The starting design was an 88-residue minibinder against TnpB, the bacterial IS66 family insertion sequence element accessory protein.

Target sequence (possibly a single domain): MIKLKDVKTVYFATGYTDLRKSIDGLSLIVKKQFDLDPFSNNLFVFCNKSRQILKILHWDYNGFWIYKKRLESGKFNYLKVNRRLQVHL

Starting binder: GYEIDALFEDDDVKVYISYEFDEDAKYVKEIGEPRVSVYNEETDSYEEVIPSKVIRTVDSDETIHYKLYYDDGSLIWEQNLKIVILPQ

Backbone model:
């Protein structure tokens, strides 16, 4: 029996997002601002204005997950030209 | 362009792939080869593995398909992946 992994799209939102939003607020951004289906087993990546917090919204069959990383020092190089952004997927 | 170091973690396998994107969001390309580490229970550590075979294909919808194999033909890791930069 061969098992294949589902296709996973990782979407990076340009600009900065108010990450005080909950799951419902981030899902609404996905649906309303990007015209995408938040219930799609895909990853949606957002970064806040201070670039200290990165959140990933993920639907996995029956629930939403938010994976959050907060830098205690420094800032994410979030979509900065010629700078590397490290992302755990 | 934008650059992303992606870490994929699945059970006992870590795969690092570096990507570069066009600033106009019209291509994704990989920088270098995938770097693979596999957890070894006997040493309680991740150890680098050089795949014997790397199959990487890209569909017309820009989905990237990865299959990495040991030299005995068994699968190390596979992933179907698409990366999208959403415009403002």
């Amino acid at each position: 029996m061969i098992k294949l992994k589902d296709v996973k799209t990782v979407y990076f939102a340009t600009g900065y997002t108010d990450l005080r939003k909950s799951i419902d607020g981030l899902s609404l951004i996905v649906k309303k601002q990007f015209d995408l289906d938040p219930f799609s087993n895909n990853l949606f990546v957002f970064c806040n204005k201070s670039r200290q917090i990165l959140k990933i919204l993920h639907w996995d069959y029956n629930g939403f997950w938010i994976y959050k990383k907060r830098l205690e020092s420094g800032k994410f190089n979030y979509l900065k030209v010629n700078r590397r952004l490290q992302v755990h997927l | 362009g934008y650059e992303i170091d992606a870490l994929f973690e699945d059970d006992d396998v870590k795969v690092y792939i570096s990507y570069e994107f066009d600033e106009d969001a019209k291509y994704v390309k990989e920088i270098g080869e995938p770097r693979v580490s596999v957890y070894n229970e006997e040493t309680d550590s991740y150890e680098e593995v050089i795949p014997s075979k790397v199959i990487r294909t890209v569909d017309s919808d820009e989905t990237i398909h990865y299959k990495l194999y040991y030299d005995d033909g068994s699968l190390i890791w596979e992933q179907n992946l698409k990366i999208v930069i959403l415009p403002q």

It sat on the target by pairing strands through backbone hydrogen bonds. Binder strand 1 ran along target L85 to L89, and binder strand 8 along target K8 to F12, with the following loop reaching target F34 and L36. All structures and binding changes described here were computed, not measured.

## Variant 1: I55T

Binder I55, in strand 6, had no stable contact with the target. Replacing it with threonine greatly reduced predicted binding, and no reliable binding arrangement emerged. The contacts did not explain this.

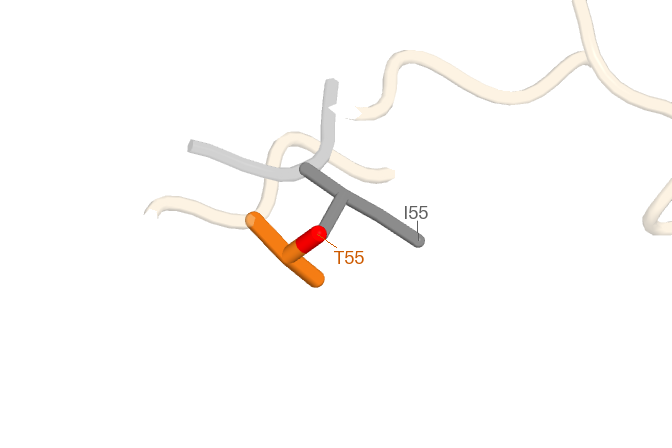
I55T, with no target residue near enough to draw; close-ups show old side chains in gray, new ones in orange and target residues in blue. These views use one predicted model apiece and draw its polar contacts as dashes; a bond that most other predictions lack is treated as absent in the text.

## Variant 2: A6E

A6E put glutamate in strand 1, where alanine had only grazed target V87 and L89. The mutation was predicted to be severely damaging. The binder could not be placed with confidence, perhaps because a charge was costly beside these hydrophobic side chains.

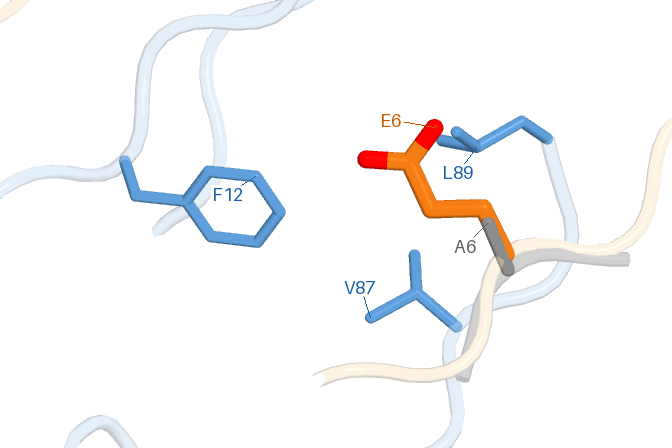
A6E laid onto the baseline pose, with target F12, V87 and L89.

## Variant 3: I4V

I4V shortened a strand 1 side chain that rested against target F12. Predicted affinity was lower. Valine still reached F12, but binder G1 lost its hydrogen bonding to target N82, and binder Y2 lost target K80. Removing a little hydrophobic bulk may have unsettled the start of the strand.

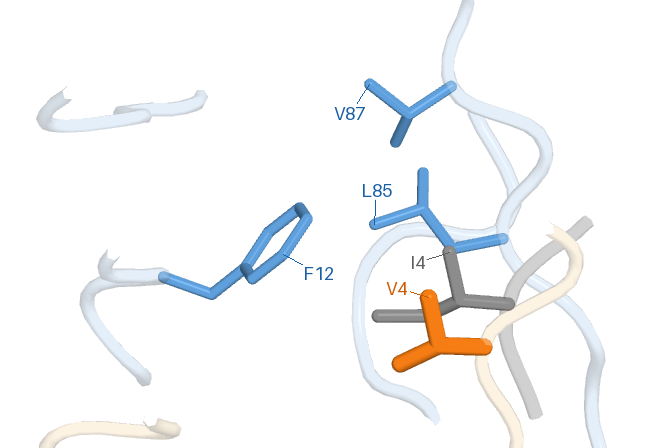
I4V beside target F12, L85 and V87.

## Variant 4: L86T

Binder L86, in the last loop, lay against target Y11, F34 and L36 while its backbone bonded to F12 and T14. With threonine there, predicted binding was sharply reduced. No dependable complex emerged, and the shorter, more polar side chain probably covered this hydrophobic patch poorly.

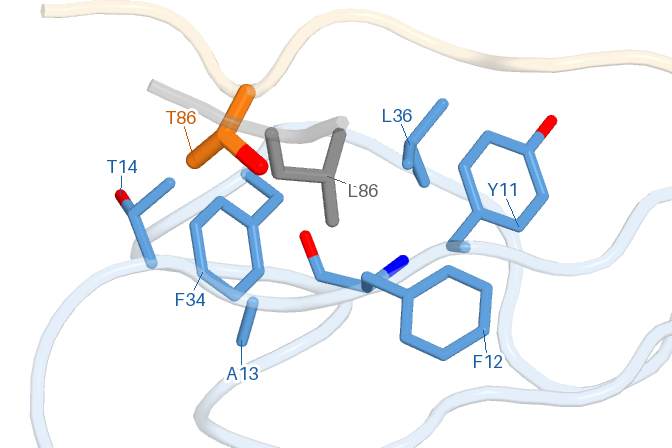
L86T laid onto the baseline pose, with target Y11, F12, T14, F34 and L36.

## Variant 5: T63W

T63W introduced tryptophan in strand 7, where threonine had brushed target V7. Predicted affinity was far lower, and the binder's placement became uncertain. The large ring may not have fitted, or the strand may have depended on threonine, which suits sheets well.

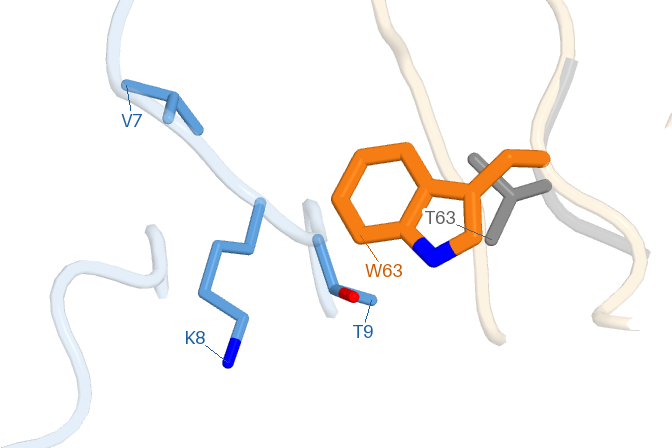
T63W near target V7, K8 and T9.

## Variant 6: Y2L, K82A, I83S

This variant combined Y2L, K82A and I83S. Binder Y2 had contacted target L79, K80 and V81; K82 had leaned on target T9 and paired with K8 and V10; and I83 had touched target F12. Together they were predicted to be highly damaging, leaving no trustworthy pose. Each trimmed nonpolar surface, a plausible cause, though none could be blamed individually.

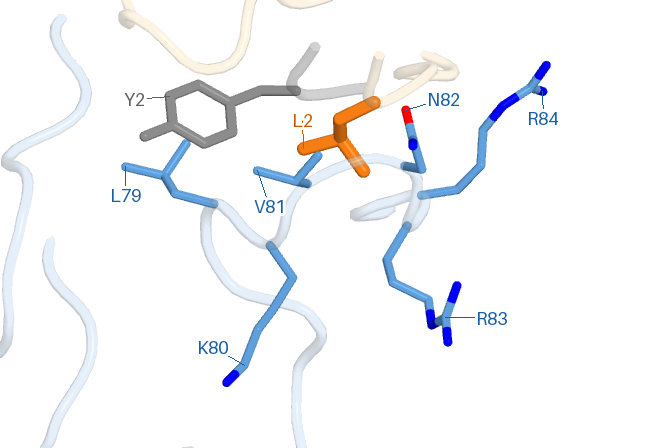
Y2L laid onto the baseline pose, with target L79 through R84.

## Variant 7: L86W

L86W enlarged the binder residue facing target Y11, F34 and L36. Predicted binding was strongly reduced, with no convincing bound position. Taken with L86T, this suggested that the site favored leucine's size and shape as well as its hydrophobicity.

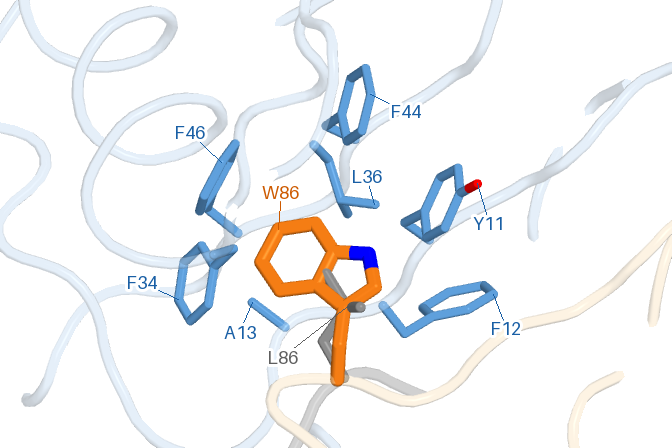
L86W among target Y11, F34, L36, F44 and F46.

## Variant 8: Y2I, D5Y, K82L

Y2I and K82L changed the binder side chains lying against target L79 to V81 and T9, respectively. D5Y replaced an aspartate that salt-bridged target R84, touched Q86 and paired with L85 and V87. The combination had much lower predicted affinity, and its docking was unresolved. Tyrosine could not supply the salt bridge, but losing the ring of binder Y2 or changing K82 may also have mattered.

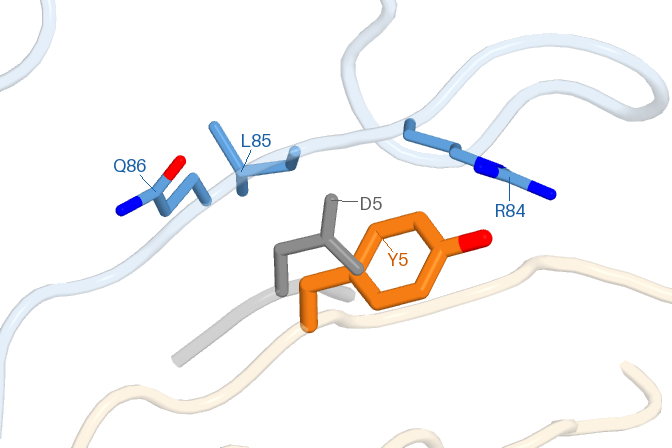
D5Y beside target R84, L85 and Q86.

## Variant 9: L81E

L81E added a charge in strand 8, where leucine had lightly touched target K8 and V10. It was predicted to be damaging. Glutamate only skimmed target L4, V7 and K8, forming no salt bridge. Binder E9 gained a backbone bond to target L89, but binder N80 and I85 lost target V7 and F12, respectively. The largely nonpolar surroundings probably suited leucine better.

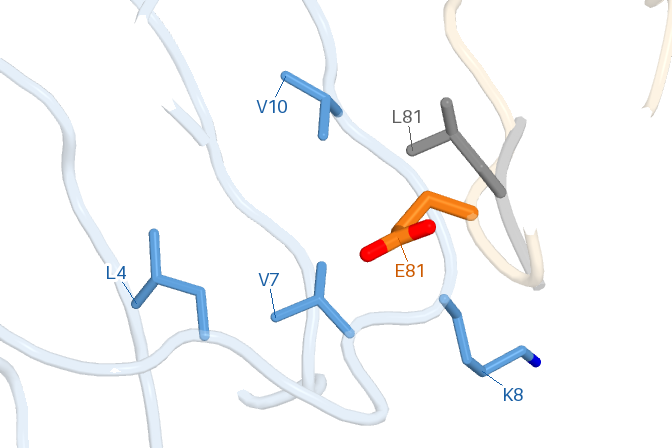
L81E with target L4, V7, K8 and V10.

## Variant 10: Q79N

Binder Q79, in strand 8, had made glancing contact with target K5, D6 and K8. Shortening it to asparagine left predicted affinity far lower, without a reliable pose. Such light contacts did not account for the drop, although asparagine's weaker preference for strands might have contributed.

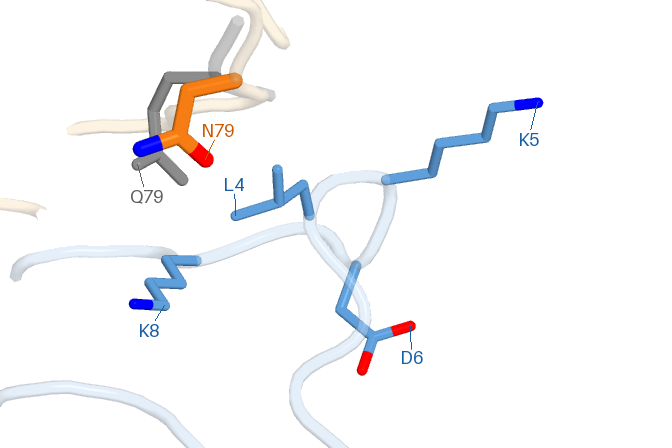
Q79N near target L4, K5, D6 and K8.

## Variant 11: E62G

E62G removed a strand 7 side chain that had no lasting target contact. Predicted binding was improved, and this variant became the baseline. Glycine also stayed off the target, but binder I4 now met target L85, A6 met target L89, and T63 met target V7. The benefit was presumably indirect, perhaps from a small adjustment of the binder's sheet.

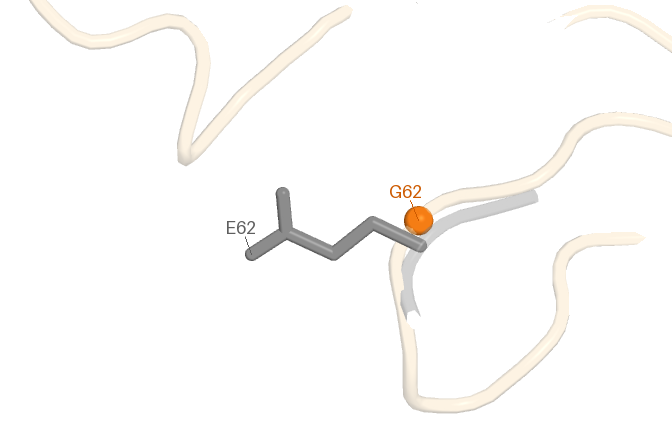
E62G, with no target residue close enough to show.

## Variant 12: I55T with E62G

I55T was now made in the E62G baseline, where the isoleucine still lacked a steady partner on the target. Predicted affinity was lower, so the baseline stood. Threonine made no stable contact either. Binder I85 gained target L79 and binder L86 gained target F12 and A13, but the contacts that had arrived with E62G disappeared, suggesting an effect relayed through the fold.

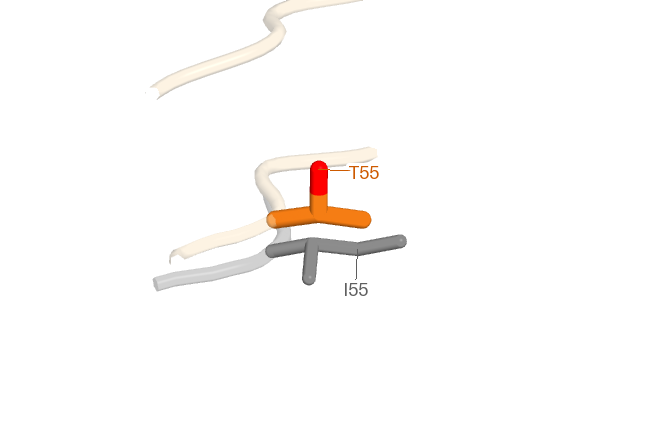
I55T in the E62G background, with no target residue in drawing range.

## Variant 13: E9L

E9L replaced a strand 1 glutamate that hydrogen-bonded to target H88. This reduced predicted binding. Leucine made a backbone bond to target L89, and binder F8 and Q79 picked up target L4, but the H88 bond and the contacts gained with E62G were lost. A polar partner for the histidine seemed preferable.

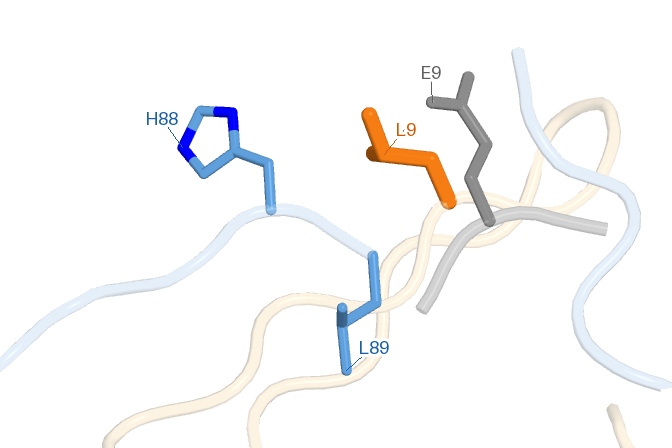
E9L beside target H88 and L89.

## Variant 14: K29G, E30D, I55T

K29G and E30D in strand 3 were combined with I55T; none of the old residues consistently touched the target. The set was predicted to be advantageous and joined E62G in the baseline.

The new residues likewise made no steady contact. Binder E9 gained a backbone bond to target L89, and binder L81 settled against target V7 and K8. Meanwhile, binder A6, T63 and N80 lost their respective contacts with target L89, V7 and K5. I55T had been unfavorable in both earlier backgrounds, so the strand 3 mutations may have outweighed it or altered its effect, but the contributions were not separated.

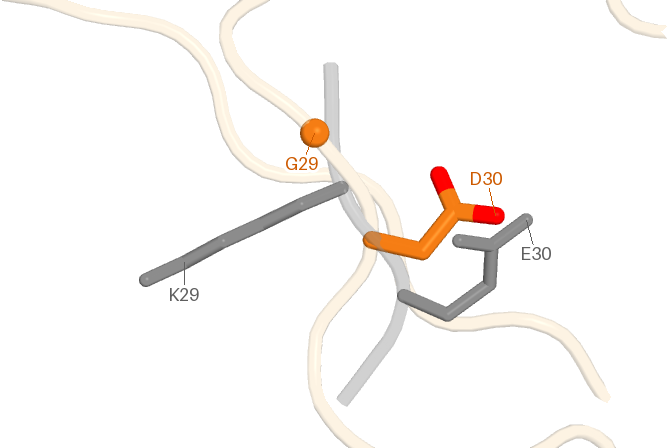
K29G and E30D, with no target residue near enough to appear.

## Variant 15: L81I, K82Y, V84R

L81I, K82Y and V84R all lay in strand 8. Binder L81 had contacted target V7 through V10, K82 had touched target T9, and V84 had rested on target T9 and Y11. Predicted binding was greatly reduced.

Backbone pairing at 82 and 84 survived, and tyrosine kept T9. However, I81 retained only target V10, and the new arginine kept Y11 but lost T9. Binder I83 also lost target V10, and P87 its bond to target T14. Backbone pairing apparently could not make up for poorer packing, whichever mutation caused it.

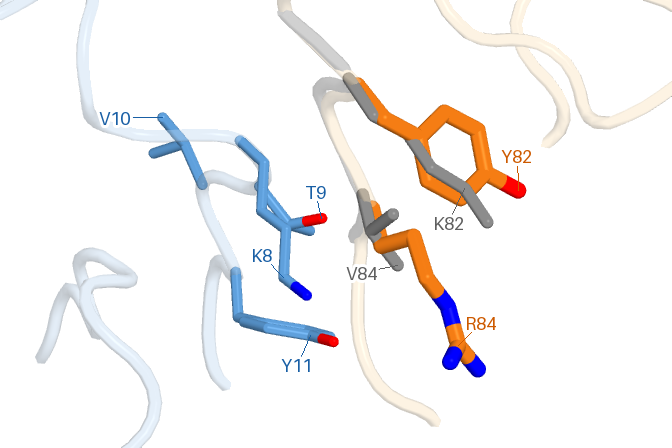
V84R and K82Y along target K8, T9, V10 and Y11.

## Variant 16: F8Y

F8Y added a hydroxyl to a strand 1 ring nestled against target L4 and L89. Predicted affinity was far lower. Tyrosine kept L4 but lost L89, binder E9 lost its backbone bond to L89, and binder Y2 lost target K80 and V81. The polar group may have fitted poorly here and disturbed both ends of the strand.

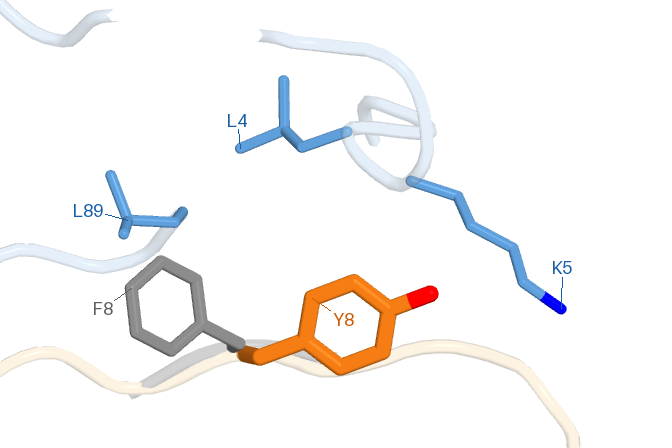
F8Y with target L4, K5 and L89.

## Variant 17: K82E

K82E reversed the charge of the binder residue that touched target T9 and paired with K8 and V10. It was predicted to be tolerated, with binding about unchanged, and was not carried forward. Glutamate kept those contacts and added a hydrogen bond to T9, while binder L81 lost target K8. A positive charge therefore seemed unnecessary here.

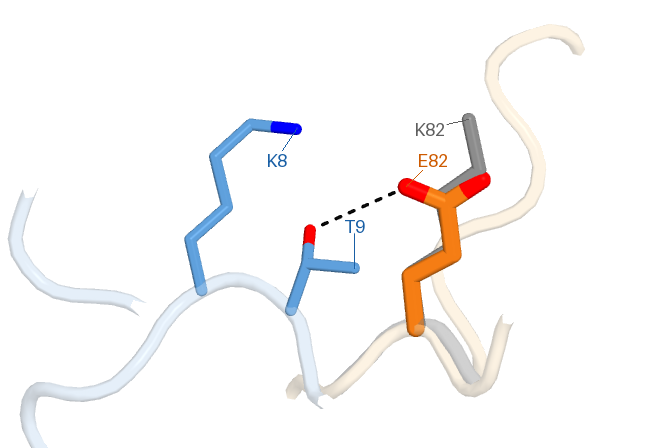
K82E beside target K8 and T9.

## Variant 18: A6L, E9P, I85F

A6L, E9P and I85F came together. Binder A6 had grazed target V87 and L89; E9 had touched target M1 and bonded to H88 and L89; and I85 had contacted target L79. The trio was predicted to be very damaging.

The binder shifted, with leucine against target V87 and L89, proline against L89 and phenylalanine against F12. Binder L81, I83 and L86 lost packing against target K8, V10 and F12, respectively. Proline, lacking both a backbone NH and a polar side chain, was a reasonable suspect, but the added bulk could also have displaced the binder.

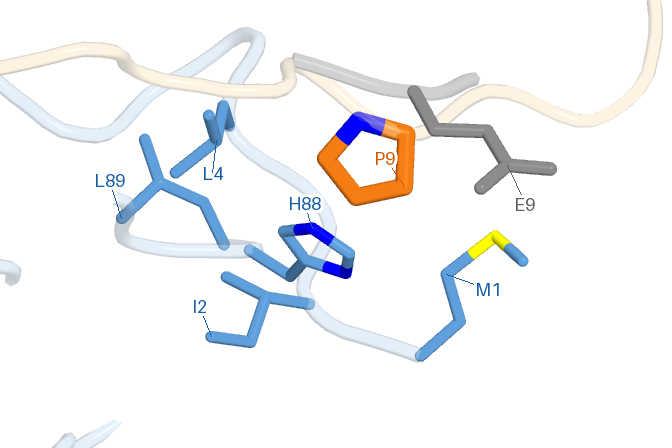
E9P with target M1, I2, L4, H88 and L89.

## The final design and what the target favored

The best design was variant 14, carrying K29G, E30D, I55T and E62G, with a confidently modelled interface and much higher predicted affinity than the start.

Final binder: GYEIDALFEDDDVKVYISYEFDEDAKYVGDIGEPRVSVYNEETDSYEEVIPSKVTRTVDSDGTIHYKLYYDDGSLIWEQNLKIVILPQ

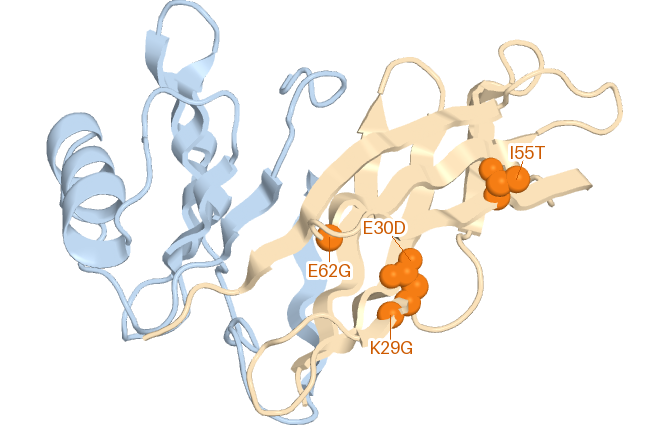
The final complex, with the target pale blue, the binder pale orange and side chains changed from the start as orange spheres.

All retained mutations lay away from direct contact, so their benefit was probably indirect and dependent on context. At the interface, the predictions favored preserving strands 1 and 8, with their backbone pairing and closely fitted hydrophobic side chains. The clearest preferences were binder isoleucine at 4 against target F12 and L85, phenylalanine at 8 against target L4 and L89, and leucine at 86 against target Y11, F34 and L36. Leucine was also preferred to glutamate at 81, and glutamate to leucine at 9, beside target H88.

Combined mutations gave weaker support for keeping an aromatic at binder position 2, an acid at 5 facing target R84, and branched hydrophobics at 83 to 85. Position 82 accepted either charge. The predictions argued against acids at 6 or 81, a ring hydroxyl at 8, shortening 4 or 79, tryptophan at 63, a small polar or very bulky residue at 86, and possibly proline at 9.